Redesigning a nanobody against a type 11 methyltransferase

The target is methyltransferase type 11 from Gammaproteobacteria.

Target sequence: MKPFSPALRRTLSPTLPLMAALLLTPAFASVAADNSQAVAKAVANVQTLLKAPFHQAELEQDKSRLPVKMVQFLNITPGMTVMDLGAGGGYSTEILSAAVGDKGTVYAQNNHHLEQMASGKIIQQLYSRIEAGKLDNVKAEIWEMDAIPLHNQLDLVFWGNNIHDYYHSIGEQGTLAILKNVYAALKPGATFAVVDHIGTAGNDNAKLHRIQPELIKAVLEKAGFVDAETSDIYHNAADSHELSVFDKQIFGHTDRYFIKVKKP

Starting nanobody, numbered sequentially along the chain: QVKLQESGGGLVQPGGSLRLSCASSVPLINIFFIGWYRQAPGKQRELVAGILRGGFTTYADSVKGRFTISRDDAKNTVFLQMNSLTTEDTAVYYCNAEIDKDLRAVDYWGQGTQVTVSS

The predicted pose of the binder on its target:
């Protein structure tokens, strides 16, 4: 199968632009307005969630995770089928559940290692959150990261604050195996998003629980993802990258890299 | 390589209070999960209360509302405040630290401290 080159797709004939502009303007404007309204609806759903009584224990995380801006950057719309990869106790799962609404679906994925940690209390936290929030569109699944049994089904996968653990423990090739499994689960044109704590070259980033942004971008490209875009919403100039992410001075306020890419 | 030292156990009357301490040889922020477990004679060890590195706490149903887990990172110490004690709370209480190392859970245990609730 030949890779299609990114055609300079907008090489238009002079006669086509006039008629195409007339024919496309109403349809293009209508599609853009519908998409913008859909994102605004997802944002409104999240804003309602943030005010819900059961969510109020998360107010400090909301300040650091900026869930409205995250949904906006990712262009999440109601009805999407998405995955929270490495969901843990389900903070991001809760946000995604609200964003995609009752006609959408969220897979909250955890592997067997995380299922066993803390005597199962992380998974208990996830289920308690699902029950308390009546998150009926969430499917909590125990799957290994490189054996997710979905193919061409997902509109978005979100992987928050966790890729550094895999990169440092199983290397670039082990991480690439995970990313190729994620790639297979995504629809063509769908989004994969990664957030992690920024590390500086030369530091012991494994010990600090950080990762160099260029390592993330490189392994995403090797997995076949394209059209990388970043967001500055998690930038924090006060974070020197010299401290463990768990140090009291920086915990919850680390400088973080936020990138989205597409499956072609 | 994590050492845990419990203290604060003892004899107390029903309705009384005790505060258990667990001192860690390493900074608490390096520990993924810290739990208080208890084992009564003839029973299996059970999780009583736990705290994740991010501050999320969990409690056994039998102690909710009576027991509070907390941490002091400056002192490398985790506490269990136990109020409204009953004879059913009589047990050896163990501190547990779980570290995520190379994507594996590694557990460390203290020696335990006896709590006896008796008239």
């Amino acid at each position: 199968m030949k890779p299609f080159s990114p055609a300079l797709r907008r090489t238009l004939s002079p006669t086509l632009p006039l008629m195409a502009a007339l024919l496309l303007t109403p349809a293009f404007a209508s599609v853009a307005a519908d998409n913008s309204q859909a994102v605004a609806k997802a944002v409104a759903n999240v804003q309602t969630l943030l005010k819900a009584p059961f969510h109020q224990a998360e107010l400090e995380q909301d300040k650091s995770r900026l869930p409205v801006k995250m949904v906006q950057f990712l262009n999440i719309t109601p009805g999407m089928t998405v995955m929270d990869l490495g969901a843990g106790g389900g903070y991001s799962t809760e946000i995604l559940s609200a964003a995609v609404g009752d006609k959408g679906t969220v897979y909250a994925q955890n592997n067997h290692h995380l299922e066993q940690m803390a005597s199962g209390k992380i998974i208990q936290q996830l289920y308690s959150r699902i029950e308390a929030g009546k998150l009926d569109n969430v499917k909590a699944e125990i799957w290994e990261m490189d054996a997710i049994p979905l193919h061409n089904q997902l509109d978005l996968v979100f992987w928050g604050n966790n890729i550094h653990d895999y990169y440092h423990s199983i290397g670039e090739q082990g991480t690439l195996a995970i990313l190729k499994n994620v790639y297979a689960a995504l629809k063509p044109g769908a989004t994969f998003a990664v957030v992690d704590h920024i590390g500086t070259a030369g530091n012991d980033n494994a010990k600090l629980h950080r990762i160099q942004p260029e390592l993330i971008k490189a392994v995403l490209e090797k997995a076949g993802f394209v059209d990388a875009e970043t967001s500055d919403i998690y930038h924090n100039a006060a974070d020197s990258h010299e401290l463990s992410v768990f140090d009291k001075q920086i915990f919850g306020h680390t400088d973080r890299y936020f990138i989205k890419v597409k499956k072609p | 390589q994590v050492k845990l030292q419990e203290s604060g156990g003892g004899l107390v009357q029903p309705g009384g209070s005790l505060r258990l301490s667990c001192a860690s040889s390493v900074p608490l922020i390096n520990i993924f999960f810290i739990g208080w477990y208890r084992q009564a004679p003839g029973k299996q060890r059970e999780l009583v209360a736990g705290i994740l590195r991010g501050g999320f706490t969990t409690y056994a149903d039998s102690v909710k509302g009576r027991f509070t887990i907390s941490r002091d990172d400056a002192k490398n110490t985790v506490f269990l405040q136990m109020n409204s004690l009953t004879t059913e709370d009589t047990a050896v209480y163990y501190c547990n630290a779980e570290i995520d190392k190379d994507l594996r859970a590694v557990d460390y245990w203290g020696q335990g401290t006896q709590v006896t609730v008796s008239s």

The structures here are computed rather than measured, so read every effect on binding as a prediction.

1. Q: The binder's Gly54, in CDR2, makes no lasting contact with the target. Does changing glycine 54 to leucine improve binding? A: No, predicted binding stays about the same. Leu54 reaches target Phe251, but this extra hydrophobic contact seems to add little, and glycine is kept.

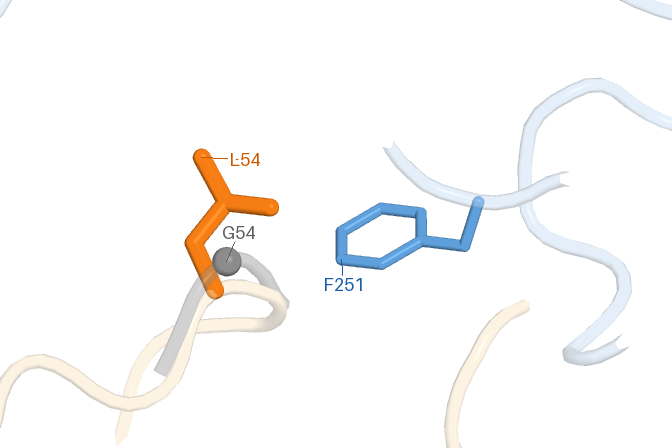
Glycine 54 to leucine beside target Phe251, with the old residue in gray, the new in orange and the target in blue. The close-ups each come from a single predicted structure, whose polar contacts are dashed; a bond that most other predictions lack is treated as absent in the text.

2. Q: Next door in CDR2, Arg53 rests against target Phe246. Does changing arginine 53 to lysine enhance affinity? A: No, predicted affinity is diminished, so arginine stays. The variant has no reliable pose from which to read contacts. Since lysine keeps the positive charge, charge alone is probably not what this position needs.

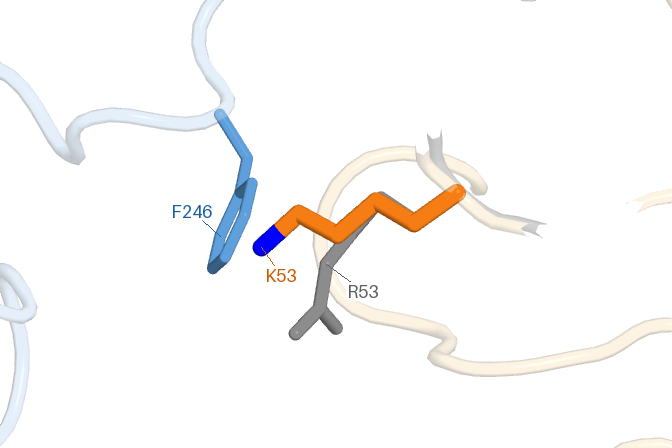
Arginine 53 to lysine near target Phe246, with the variant laid onto the earlier design's pose.

3. Q: In CDR3, Leu103 lies against target Asp165, Tyr166 and Ser169, and its backbone hydrogen-bonds to target His113. What is the verdict on leucine 103 to tyrosine? A: Unfavorable, with weaker predicted binding. The candidate cannot be placed with confidence, though a longer, rigid ring may fit this helical patch poorly. Leucine stays.

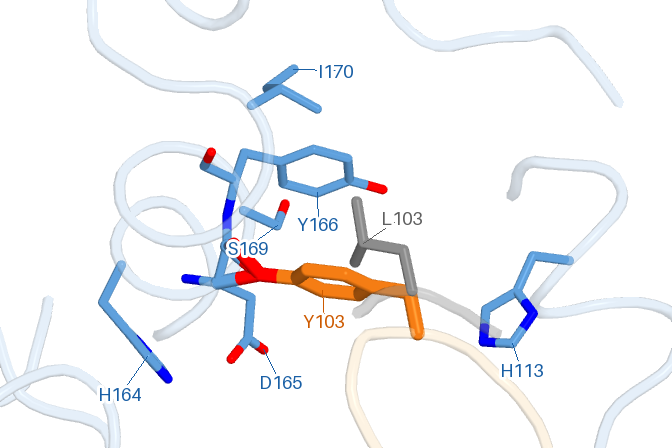
Leucine 103 to tyrosine among target His113, Asp165, Tyr166, Ser169 and Ile170.

4. Q: What happens to affinity on changing arginine 53 to methionine, at the binder's CDR2 contact with target Phe246? A: Predicted affinity holds steady. Met53 touches both Phe246 and Phe251 of the target, and binder Ile29 gains a contact with target Lys248. A long, neutral side chain can apparently stand in for arginine, suggesting that packing against the rings matters more than charge. With no clear gain, the starting design remains the best design so far.

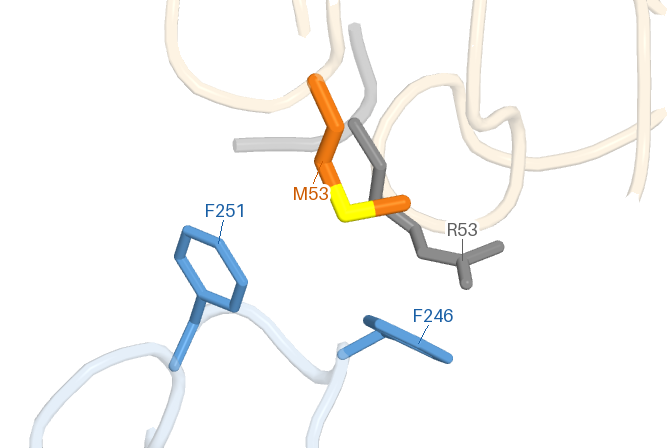
Arginine 53 to methionine beside target Phe246 and Phe251.

5. Q: Asp100, in CDR3, hydrogen-bonds to target His113 and leans on target Met117. Should aspartate 100 to leucine be considered a downgrade? A: Yes, it is a predicted downgrade, and it is dropped. No dependable pose emerges. Leucine's side chain cannot form hydrogen bonds, so one possible cost is the loss of a polar partner for the histidine.

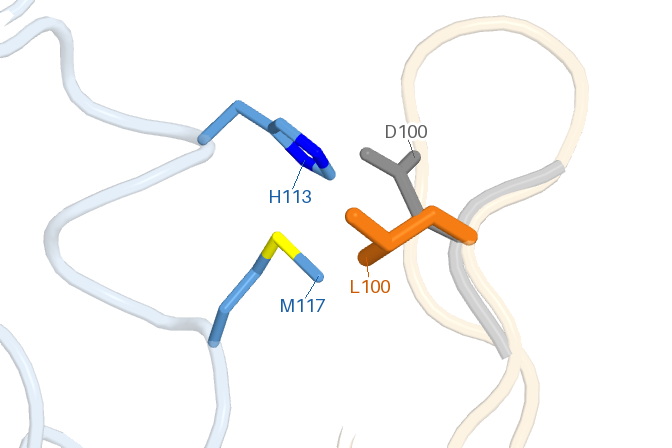
Aspartate 100 to leucine near target His113 and Met117, with the variant laid onto the earlier design's pose.

6. Q: Thr58, in CDR2, touches target Lys121. Would threonine 58 to phenylalanine be a gain or a loss for binding? A: A large predicted gain, making this the best design so far. Phe58 meets the same lysine, and its broad ring probably covers the lysine's hydrocarbon stem better than a small, polar threonine can. The gain comes even though binder Ile29 loses contact with target Phe251, and the binder's framework Tyr37 loses its hydrogen bond to target Ser119.

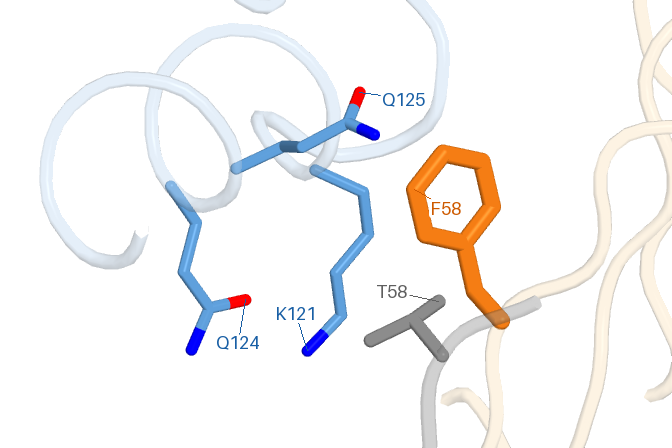
Threonine 58 to phenylalanine with target Lys121, Gln124 and Gln125.

7. Q: In CDR3, Leu103 now contacts target Tyr166 and Ser169 and keeps its backbone bond to target His113, which binder Arg104 only grazes. Does changing leucine 103 to asparagine together with arginine 104 to asparagine improve binding? A: No, predicted binding is far worse, and both substitutions are discarded. The pose is too uncertain to interpret. Losing leucine's hydrophobic surface is a plausible cause, but the two effects cannot be separated.

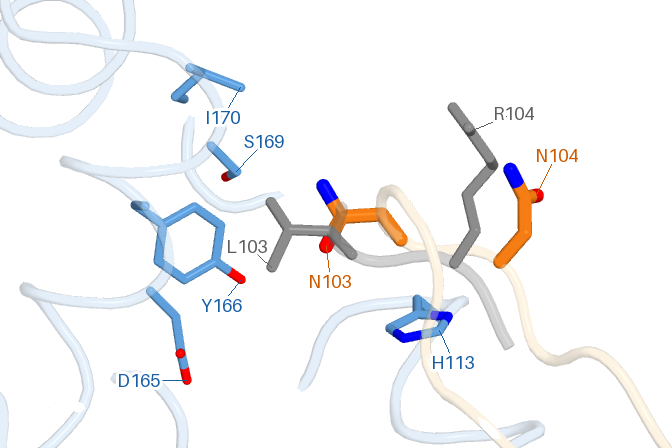
Leucine 103 to asparagine and arginine 104 to asparagine, with target His113, Asp165, Tyr166, Ser169 and Ile170.

8. Q: Phe33, in CDR1, sits on target Ala118, while binder Asp100 still engages target His113 and Met117. Does phenylalanine 33 to tryptophan, combined with aspartate 100 to tyrosine, enhance affinity over the best design so far? A: Yes, predicted affinity is enhanced, and both are carried forward. Trp33 stays on Ala118, and Tyr100 lies against His113 and Met117. Binder Tyr37 regains its bond to target Ser119, while binder Leu103 picks up target Ile170 and loses its backbone bond to His113. Larger rings may fill the interface better, and tyrosine, unlike leucine, offers the histidine an aromatic face with a polar tip. Neither substitution can be credited alone.

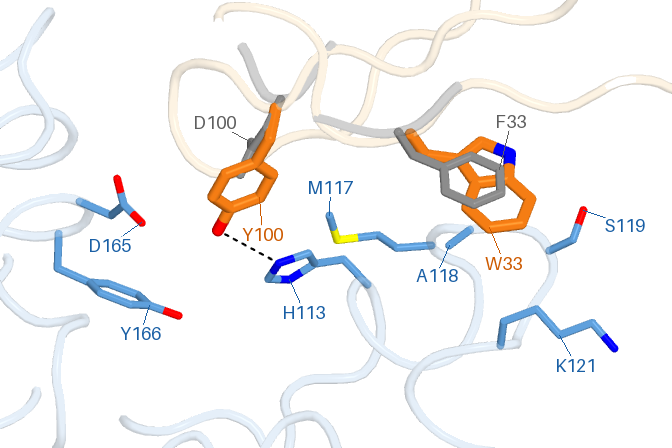
Phenylalanine 33 to tryptophan and aspartate 100 to tyrosine, with target residues including His113, Met117, Ala118 and Ser119.

9. Q: Leu52, in CDR2, nestles against target Ile122. What is the verdict on leucine 52 to phenylalanine? A: Unfavorable: predicted binding weakens, so leucine stays. Phe52 reaches target Ala118 and Lys121 as well as Ile122, and the backbone of binder Ala105 gains a hydrogen bond to target His113. However, binder Phe58 loses target Gln125 and binder Leu103 loses target Ile170. The bulkier ring may win its contacts by shifting the fit elsewhere.

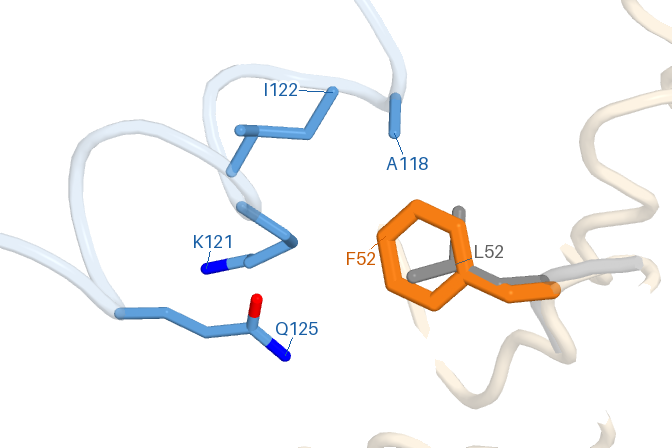
Leucine 52 to phenylalanine among target Ala118, Lys121, Ile122 and Gln125.

10. Q: Trp33, in CDR1, covers target Ala118. What happens to affinity on changing tryptophan 33 to asparagine? A: Predicted affinity falls sharply, and tryptophan is retained. Asn33 still touches Ala118, binder Phe58 trades target Gln125 for Ala118, and binder Ala105 gains a backbone bond to target His113. These contacts alone do not explain so large a fall. A small amide probably buries this spot much less effectively than an aromatic ring.

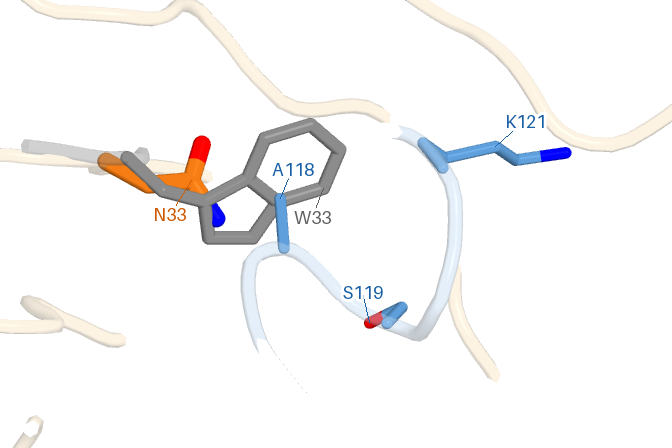
Tryptophan 33 to asparagine with target Ala118, Ser119 and Lys121.

11. Q: Ile29, in CDR1, now only brushes target Ser244 and Phe246. Should isoleucine 29 to leucine be considered a downgrade? A: No, it is a predicted upgrade and joins the best design so far. Leu29 settles against Phe246, Lys248 and Phe251 in a target loop. Binder Arg53 also gains Phe251, while binder Glu98 loses its contact with target Met117. Moving the branch one carbon farther from the backbone seems to suit this loop's shape, with no change in size.

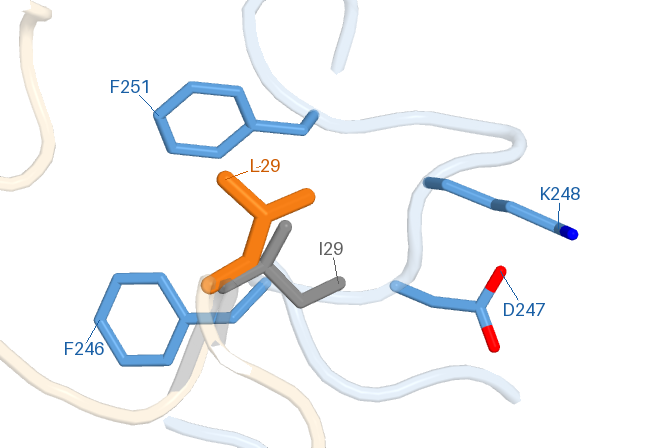
Isoleucine 29 to leucine near target Phe246, Asp247, Lys248 and Phe251, with the old binder laid onto the new pose.

12. Q: Phe56, in CDR2, makes only glancing contact with target Ala57, Glu58 and Gln125. Would phenylalanine 56 to tryptophan be a gain or a loss? A: A gain in predicted binding, and the substitution is kept. Trp56 lies along Lys121, Gln124 and Gln125 of a target helix, while binder Leu52 gains Gln125 and binder Phe58 gains Gln124. The larger indole probably spans neighboring helical turns, where long polar side chains offer carbon surface to a ring.

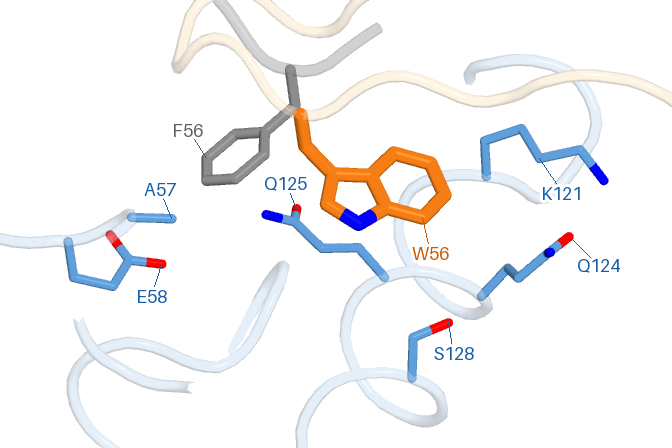
Phenylalanine 56 to tryptophan with target Ala57, Glu58, Lys121, Gln124, Gln125 and Ser128.

13. Q: Arg53, in CDR2, now touches both target Phe246 and Phe251. Does changing arginine 53 to threonine improve binding? A: No, predicted binding is worse, and arginine remains. Thr53 keeps Phe251 but loses Phe246, probably because it lacks the reach of arginine or methionine. Length cannot be everything, since lysine also fares worse. Its compact charged tip may suit an aromatic face less well than arginine's flat one or methionine's sulfur.

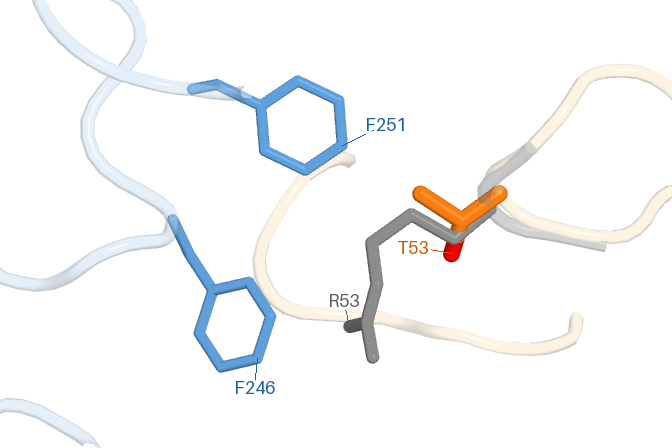
Arginine 53 to threonine beside target Phe246 and Phe251.

14. Q: Leu103, in CDR3, is seated against target Asp165, Tyr166 and Ser169. Does changing leucine 103 to glycine enhance affinity? A: No, predicted affinity is greatly diminished, so leucine is kept. Gly103 loses that packing and merely skims target His113. Removing the side chain probably leaves a gap and may loosen the loop. Together with the tyrosine and asparagine candidates, this points to a medium-sized hydrophobic residue here.

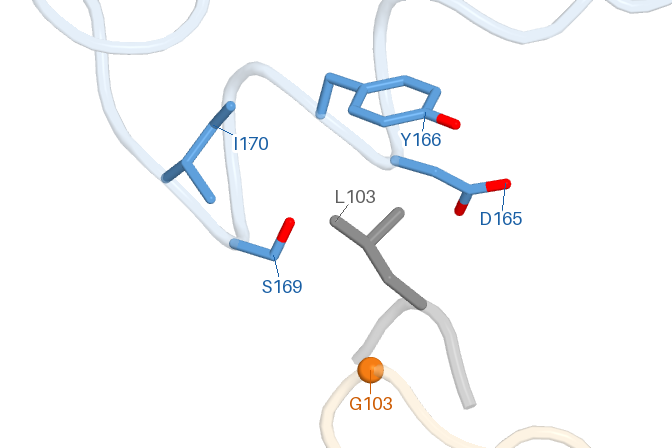
Leucine 103 to glycine with target Asp165, Tyr166, Ser169 and Ile170.

The best design overall carries isoleucine 29 to leucine, phenylalanine 33 to tryptophan, phenylalanine 56 to tryptophan, threonine 58 to phenylalanine and aspartate 100 to tyrosine. It is predicted to bind far better than the starting nanobody, and its interface is modeled with confidence.

Final sequence: QVKLQESGGGLVQPGGSLRLSCASSVPLLNIFWIGWYRQAPGKQRELVAGILRGGWTFYADSVKGRFTISRDDAKNTVFLQMNSLTTEDTAVYYCNAEIYKDLRAVDYWGQGTQVTVSS

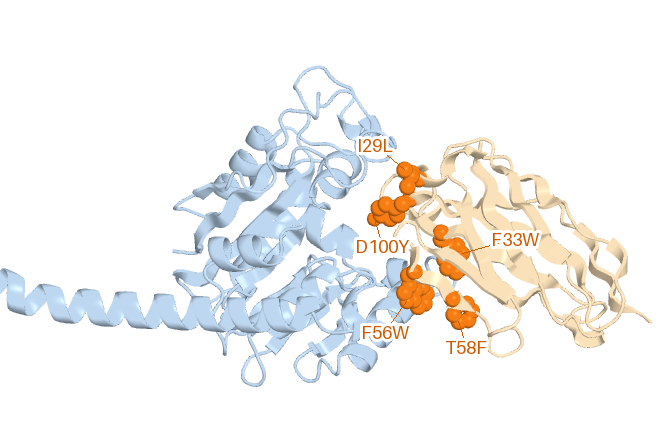
The whole final complex, with the target in pale blue, the binder in pale orange and the side chains that differ from the start as orange spheres.

Against this target, the predictions favor aromatic side chains along its stretch from Met117 to Gln125. Binder Phe58 and Trp56 each help as single substitutions, covering target Lys121 and Gln124. Binder Trp33, over target Ala118, and binder Tyr100, which ends up against target Met117 and Asp165, are favored as a pair. The binder's Tyr37 and Glu98 supply hydrogen bonds to target Ser119 and the Ala118 backbone, though their importance is untested.

Elsewhere, fit appears to count for more than bulk. The predictions favor leucine at binder position 29 against the target's Phe246 and Phe251 loop, at 52 against target Ile122, and at 103 against target Asp165, Tyr166 and Ser169. Binder position 53 does best with arginine or methionine.

The predictions disfavor phenylalanine at binder position 52, lysine or threonine at 53, leucine at 100 and tyrosine at 103. They weigh most heavily against replacing the binder's Trp33 or Leu103 with a small or polar residue.